The target is a putative pre-16S rRNA nuclease from Gammaproteobacteria.

Target sequence: MIVIGLDFGLKHLGVSVGDTHSCVANPVGSIYSKSNNFFVKLDAIIRQWCPALIVIGMPLNADGTKQPLSGLVTQFGNQCKERYNLNIEYVDERWTTVEAKAQLFAEGGVKKLDKSLIDAASAQIILQQWFDINSRKS

Starting minibinder sequence: SEEFVDLKSLRDFLGFLRYLLKRVFARFGGVSDREIDEVLKPVRRRFAGREPIRVSSSEMYRILGNLVRALLRRRQ

Co-folded model of the target and the binder:
Amino acid sequence: MIVIGLDFGLKHLGVSVGDTHSCVANPVGSIYSKSNNFFVKLDAIIRQWCPALIVIGMPLNADGTKQPLSGLVTQFGNQCKERYNLNIEYVDERWTTVEAKAQLFAEGGVKKLDKSLIDAASAQIILQQWFDINSRKS
Amino acid sequence: SEEFVDLKSLRDFLGFLRYLLKRVFARFGGVSDREIDEVLKPVRRRFAGREPIRVSSSEMYRILGNLVRALLRRRQ
Repeated sequence: MIVIGLDFGLKHLGVSVGDTHSCVANPVGSIYSKSNNFFVKLDAIIRQWCPALIVIGMPLNADGTKQPLSGLVTQFGNQCKERYNLNIEYVDERWTTVEAKAQLFAEGGVKKLDKSLIDAASAQIILQQWFDINSRKS
Repeated sequence: SEEFVDLKSLRDFLGFLRYLLKRVFARFGGVSDREIDEVLKPVRRRFAGREPIRVSSSEMYRILGNLVRALLRRRQ
């Protein structure tokens, strides 16, 4: 089955795709929305790939406690479930960000391709972690 | 609407890929220059003698995706 992996952010949504046969995640792109409304463009991606499942990264503190973004991710996941009638699964992102410098390029004229590549690859890591967890269950 | 990455040298291209990998992995535990050097070896061989380098955005996603996968496999 086709699976879409998402890296949720306030203004950017990283997108990856994979399938449960190969268990290989591939970066696709990034959706930008200043208003944090990704659904116009996400609708097109869902129509294109016809996924059976959406996987979303869950940002947690190293000790497993919620970050401020965690609640927004859950809300976004619930919106996806209602809009697409798809199951939503979350992948625990308890990796400590040592040097989070993503903002250095957004305001200095960073090329759209650079940001899209980074967002899509982040979504790839999230989806690949989901595949690794689920392949161990079999 | 296909975009391209245009770089004059292999050194600049590998430097660009190193930059991207460091940005991606910053929030996923980081990645060392040694780890990056290992996964860049096949890219160095593939593009040797092909300067200047012009790579489509579609191929850039593929190259970066393969490098990310290689780094993740090394950590298992």

Every structure and binding outcome here comes from computation, and none has been measured.

The first variant combines F28N and V68L, and predicted binding falls sharply. In the starting design, the binder's loop residue F28 nestles against target W95, S122, I125 and I126, while V68 on helix 3 meets target Q124 and I125. The variant has no reliable modelled placement. Polar asparagine plausibly suits this largely hydrophobic patch poorly, but V68L may contribute. The starting design remains the current lead.

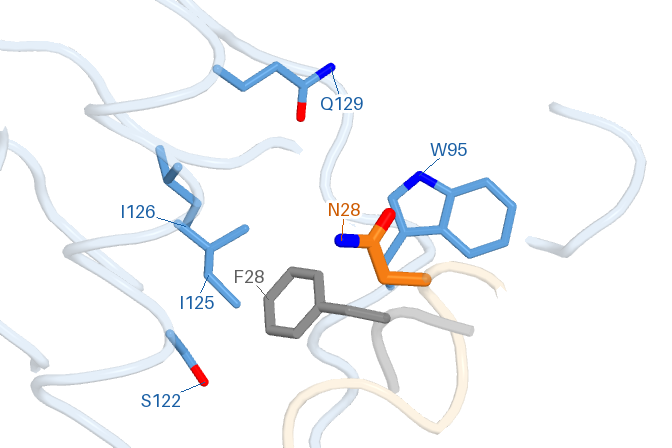
F28N near target W95, S122, I125 and I126, with the old side chain gray, the new one orange and target residues blue. The close-ups each come from a single predicted structure, whose polar contacts are dashed; the text counts only contacts that most of the models share.

F28H with Y61F greatly weakens predicted binding. Histidine makes position 28 more polar, and phenylalanine removes the hydroxyl from Y61, a helix 3 residue lying against target G29, S116, L117 and A120. No dependable complex emerges to show which matters more.

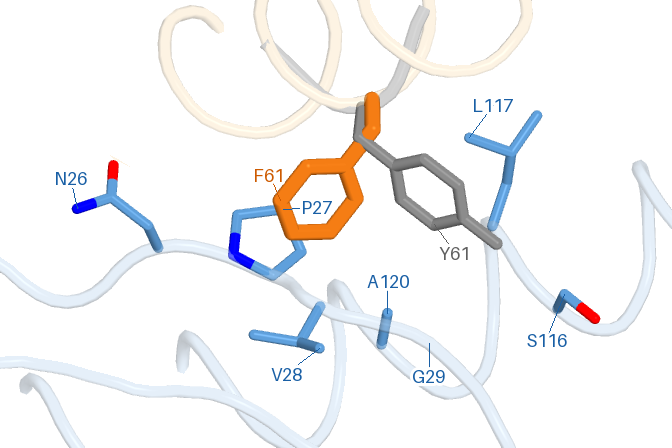
Y61F overlaid on the earlier pose, near target G29, S116, L117 and A120.

Carrying A26N and G65E, the binder is expected to be much weaker than the current lead. A26 on helix 1 only grazes target T96 through E99, whereas the backbone of G65 on helix 3 hydrogen bonds to target Q124. Glutamate may crowd that close approach, though the variant's placement is uncertain.

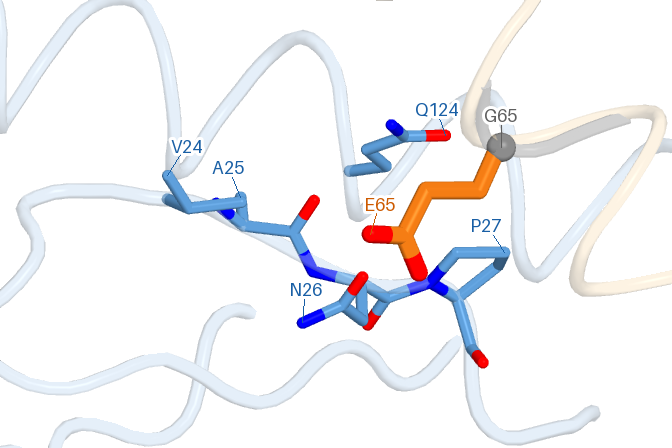
G65E overlaid on the earlier pose, near target A25, N26 and Q124.

The E3W variant is predicted to bind far worse. E3 sits in a binder loop and merely brushes target L113, yet tryptophan there leaves no convincing docked arrangement. The contacts do not explain so large a loss.

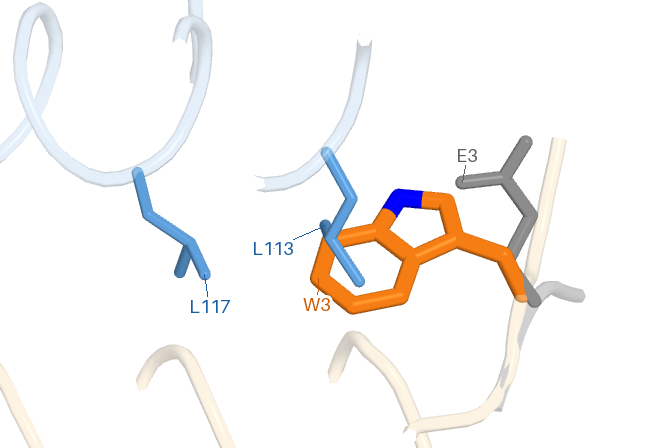
E3W overlaid on the earlier pose, near target L113 and L117.

With Y61W and R69F, predicted binding moves downward. R69 on helix 3 rests on target V24 and hydrogen bonds to target N26 and the A25 backbone. Phenylalanine's side chain cannot form those bonds, and tryptophan adds bulk at position 61. Either could explain why the complex becomes uncertain.

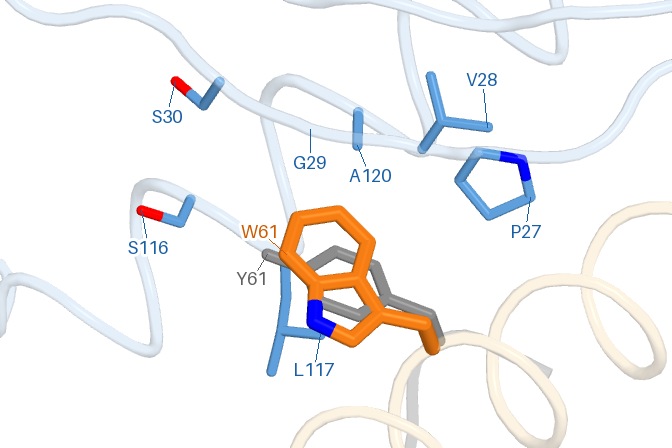
Y61W near target G29, S116, L117 and A120.

Introducing R23W and A26T severely weakens modelled binding. R23 on helix 1 hydrogen bonds to the backbone of target A102 and lies along target A102, F105 and I118. The variant cannot be placed reliably, and the effects of the bulky indole and the branched threonine cannot be separated.

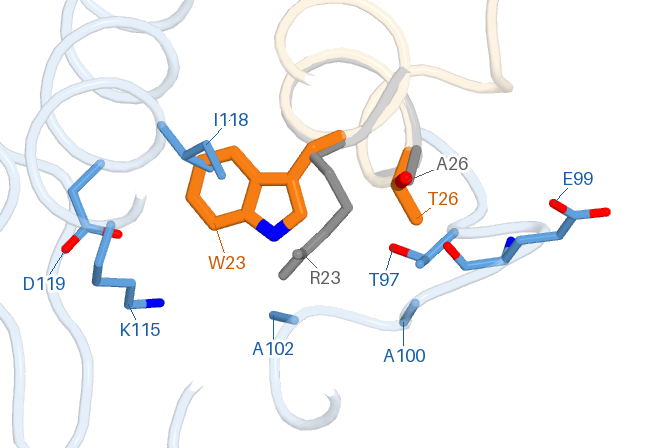
R23W and A26T overlaid on the earlier pose, near target E99, A102 and I118.

Carrying F16L and F25P, the binder is predicted to be far weaker. On helix 1, F16 contacts target D114 and F25 covers target I125. Proline lacks the backbone amide hydrogen that a helix uses, so distortion is a plausible reason that no clear complex results, although F16L also removes an aromatic ring.

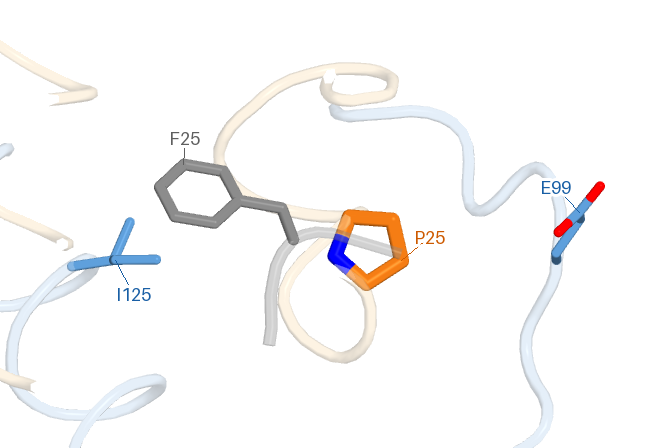
F25P overlaid on the earlier pose, near target E99 and I125.

The variant with E3I and S57A is computed to bind worse. Position 3 still skims target L113, and position 57 on helix 3 still leans on it. Elsewhere, binder Y19 loses contact with target F105, but the local contacts offer no clear explanation.

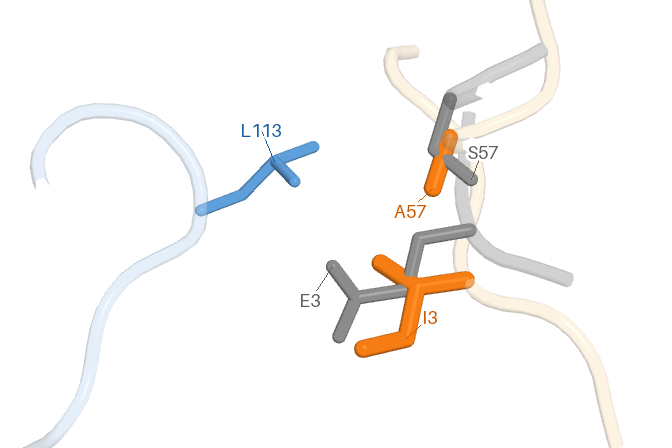
S57A and E3I near target L113.

For R23E with Y61H, predicted binding stays about level. Binder E23 keeps target I118 but gives up A102 and F105, while binder H61 keeps target S116 and L117 but gives up G29 and A120. Binder S57 also leaves target L113. These contacts appear dispensable in this combination, but the substitutions are not carried forward.

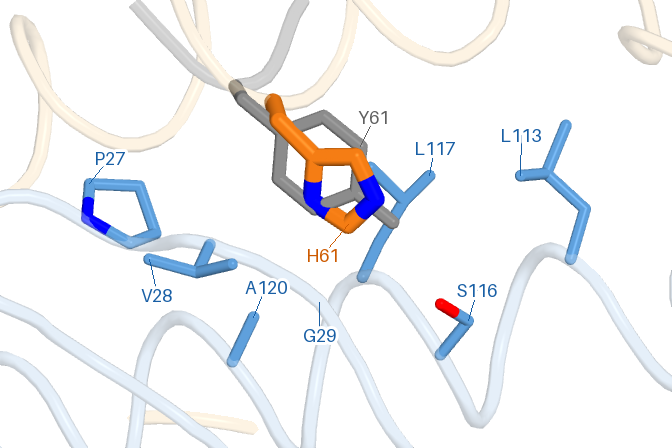
Y61H near target G29, S116, L117 and A120.

L64E in the binder greatly weakens predicted binding. L64 on helix 3 sits against target L117 and A121, and the glutamate variant finds no trustworthy placement. The likely cause is the cost of stripping water from a charge and setting it against nonpolar side chains.

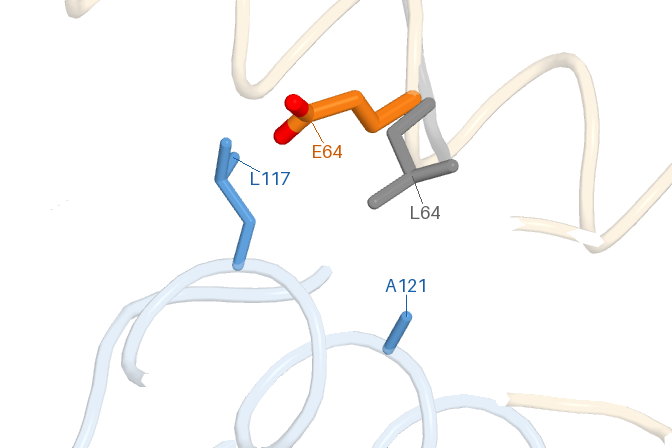
L64E overlaid on the earlier pose, near target L117 and A121.

Carrying F28Y and L64M, the binder is expected to be much weaker. Tyrosine adds a hydroxyl at the target patch around I125 and I126, and methionine puts a longer, more flexible chain at target L117 and A121. Both look conservative, so the loss of a well-defined complex suggests that at least one site demands a close fit.

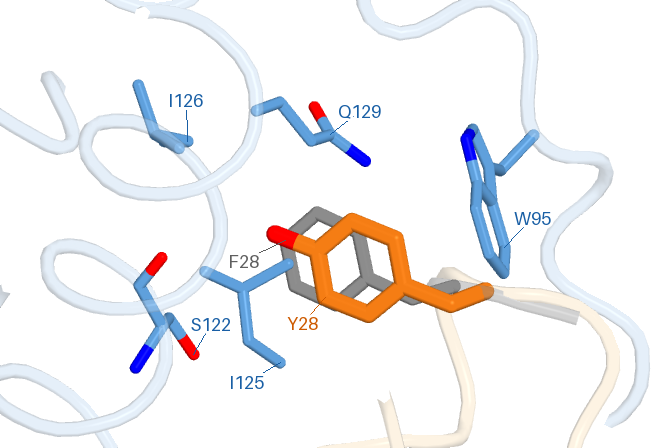
F28Y overlaid on the earlier pose, near target W95, S122, I125 and I126.

The R27Y variant is predicted to bind far worse. The binder's loop residue R27 forms salt bridges with target D7 and E93. Neutral tyrosine cannot replace that charge pairing, which probably explains why the binder no longer docks convincingly.

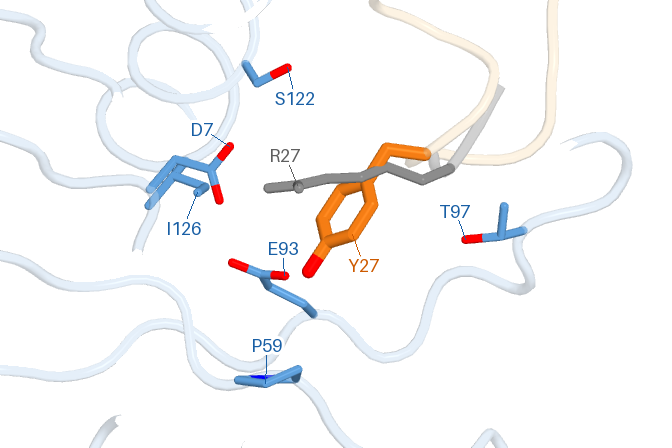
R27Y overlaid on the earlier pose, near target D7 and E93.

With V24R and Y61M, computed binding drops steeply. Binder V24 on helix 1 fits against target I118 and A121, a nonpolar surface that seems ill suited to a long, charged arginine. Position 61 also loses its ring, however, and there is no reliable structure from which to apportion the loss.

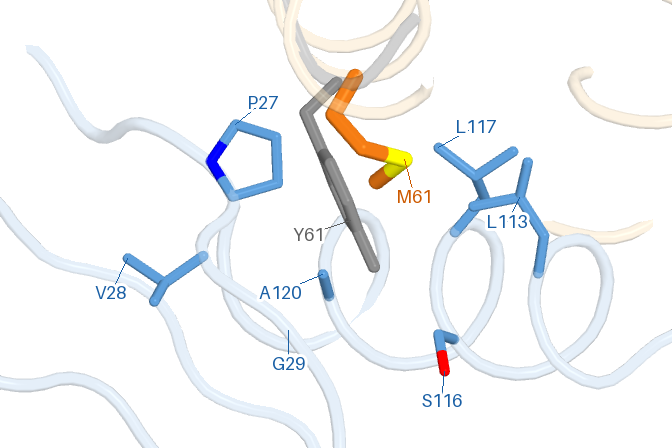
Y61M overlaid on the earlier pose, near target G29, S116, L117 and A120.

R69Q in the binder strengthens predicted binding. Glutamine keeps the contact with target V24 and the hydrogen bond to the target A25 backbone, and trades the bond to target N26 for one to Q128. Its shorter, neutral side chain can both donate and accept hydrogen bonds, which may suit this polar spot. Although binder Y19 loses contact with target F105, this variant becomes the current lead.

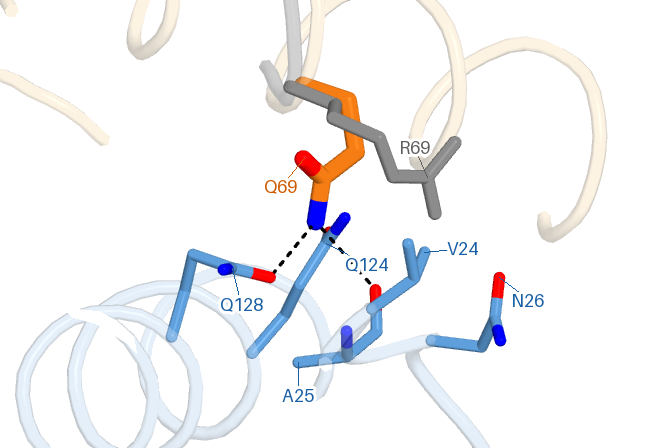
R69Q near target V24, A25, N26 and Q128.

Carrying F25L and G29T as well, the binder is predicted to be far weaker than the current lead. Leucine shrinks the side chain covering target I125. Binder G29 scarcely reaches target T97 and E99, but glycine may permit a loop shape that threonine resists. The complex is poorly defined, and either substitution could be responsible.

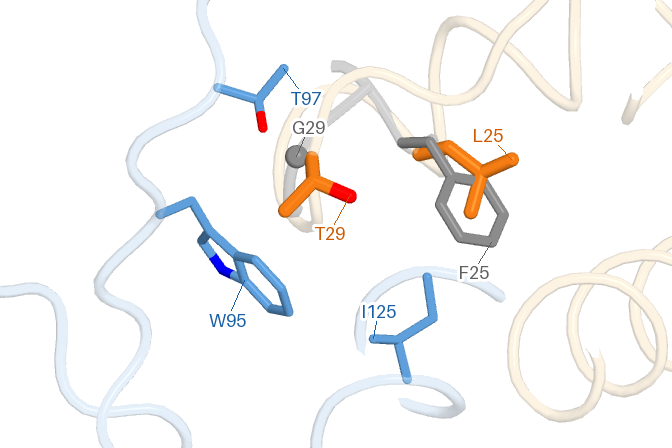
G29T and F25L overlaid on the earlier pose, near target W95, T97 and I125.

The Y61L variant is modelled to bind better. In the current lead, Y61 touches target V28, G29, S116, L117 and A120. Leucine keeps target V28 and L117, releases the others and gains target P27, suggesting that fit matters more here than breadth of contact. Y61L joins R69Q in the current lead.

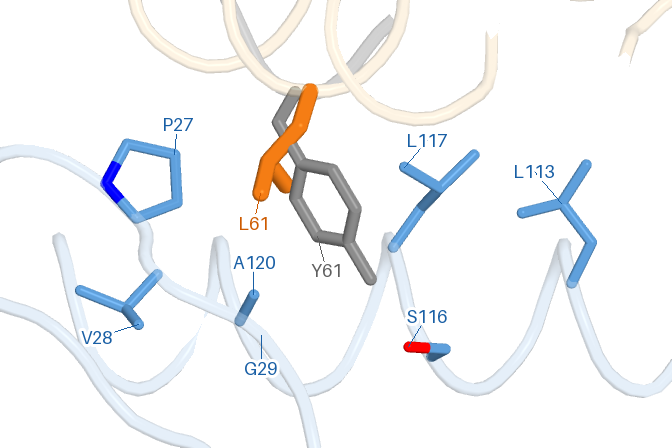
Y61L near target P27, V28 and L117.

With R23F, predicted binding falls sharply. In the current lead, R23 rests only on target I118, and phenylalanine leaves the binder without a dependable placement. That modest contact does not account for the size of the loss.

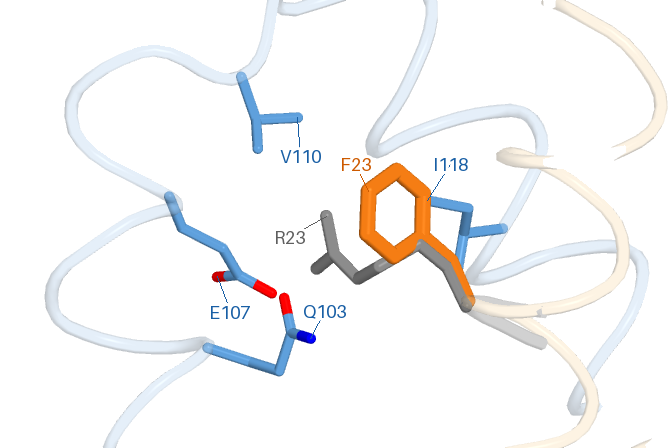
R23F overlaid on the earlier pose, near target Q103, V110 and I118.

R23F together with L72R strengthens predicted binding. Binder F23 now lies among target F105, A106, V110 and I118, a hydrophobic cluster suited to an aromatic ring. On helix 3, R72 keeps leucine's contact with target Q128 and adds a salt bridge to target D132, while binder Q69 slips off target V24. Since R23F alone fares poorly, L72R makes the difference in this background, perhaps by steadying an arrangement in which the ring can settle. L72R is not tested alone, and both substitutions enter the current lead.

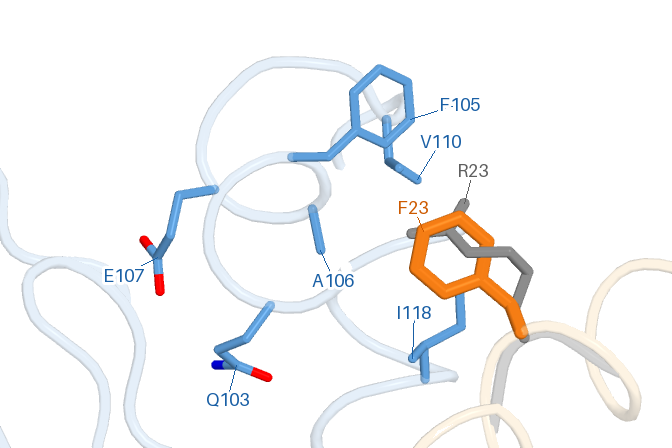
R23F near target F105, A106, V110 and I118.

Carrying F4Y, the binder is expected to bind about as well as the current lead. Either ring on strand 1 only grazes target L113, so the hydroxyl probably has little to engage. Binder F28 gains a contact with target E93, but the substitution is not kept.

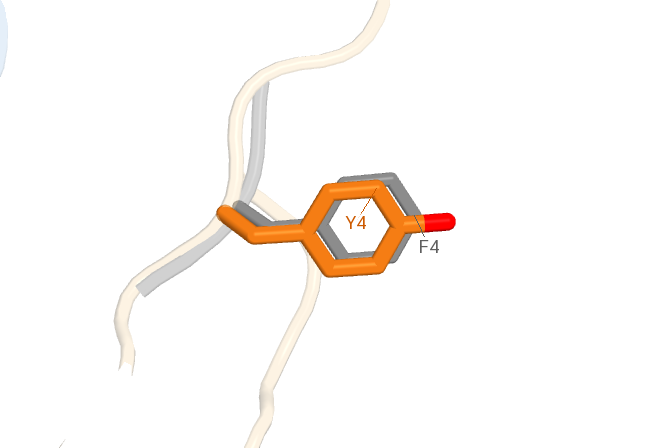
F4Y, with no target residue close enough to be drawn.

The best design overall carries R23F, Y61L, R69Q and L72R. It is predicted to bind far better than the starting design, with a confidently modelled interface.

Final sequence: SEEFVDLKSLRDFLGFLRYLLKFVFARFGGVSDREIDEVLKPVRRRFAGREPIRVSSSEMLRILGNLVQALRRRRQ

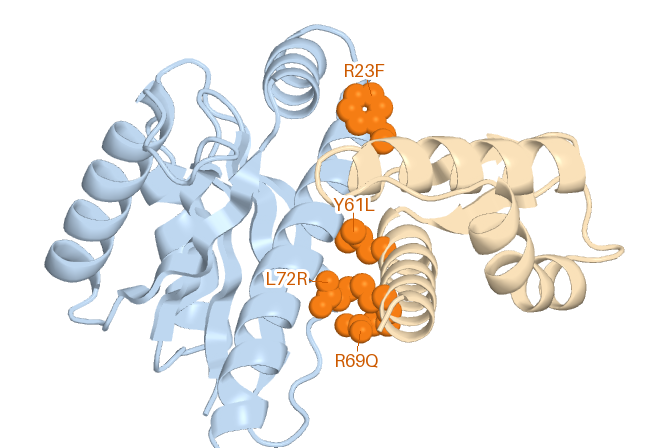
The final complex, with the target pale blue, the binder pale orange and side chains that differ from the start as orange spheres.

Against this target, the predictions favor a closely fitted hydrophobic center. Binder L20, V24, M60 and L64 cover target L117, I118 and A121, while binder F25, F28 and V68 gather around target I125. Leucine is preferred to tyrosine at binder position 61, and glycine at 65 brings the backbone close to target Q124.

Around that center, the predictions favor matched polar side chains on the binder: arginine at 27 for target D7, glutamine at 69 for target Q128 and the A25 backbone, and arginine at 72 for target D132. Phenylalanine at binder position 23 is favored only alongside R72.

The clearest substitutions to avoid are glutamate at 64, tyrosine at 27 and tryptophan at 3. The predictions also discourage replacing binder V24, F25, F28 or G65, although that evidence comes only from paired substitutions.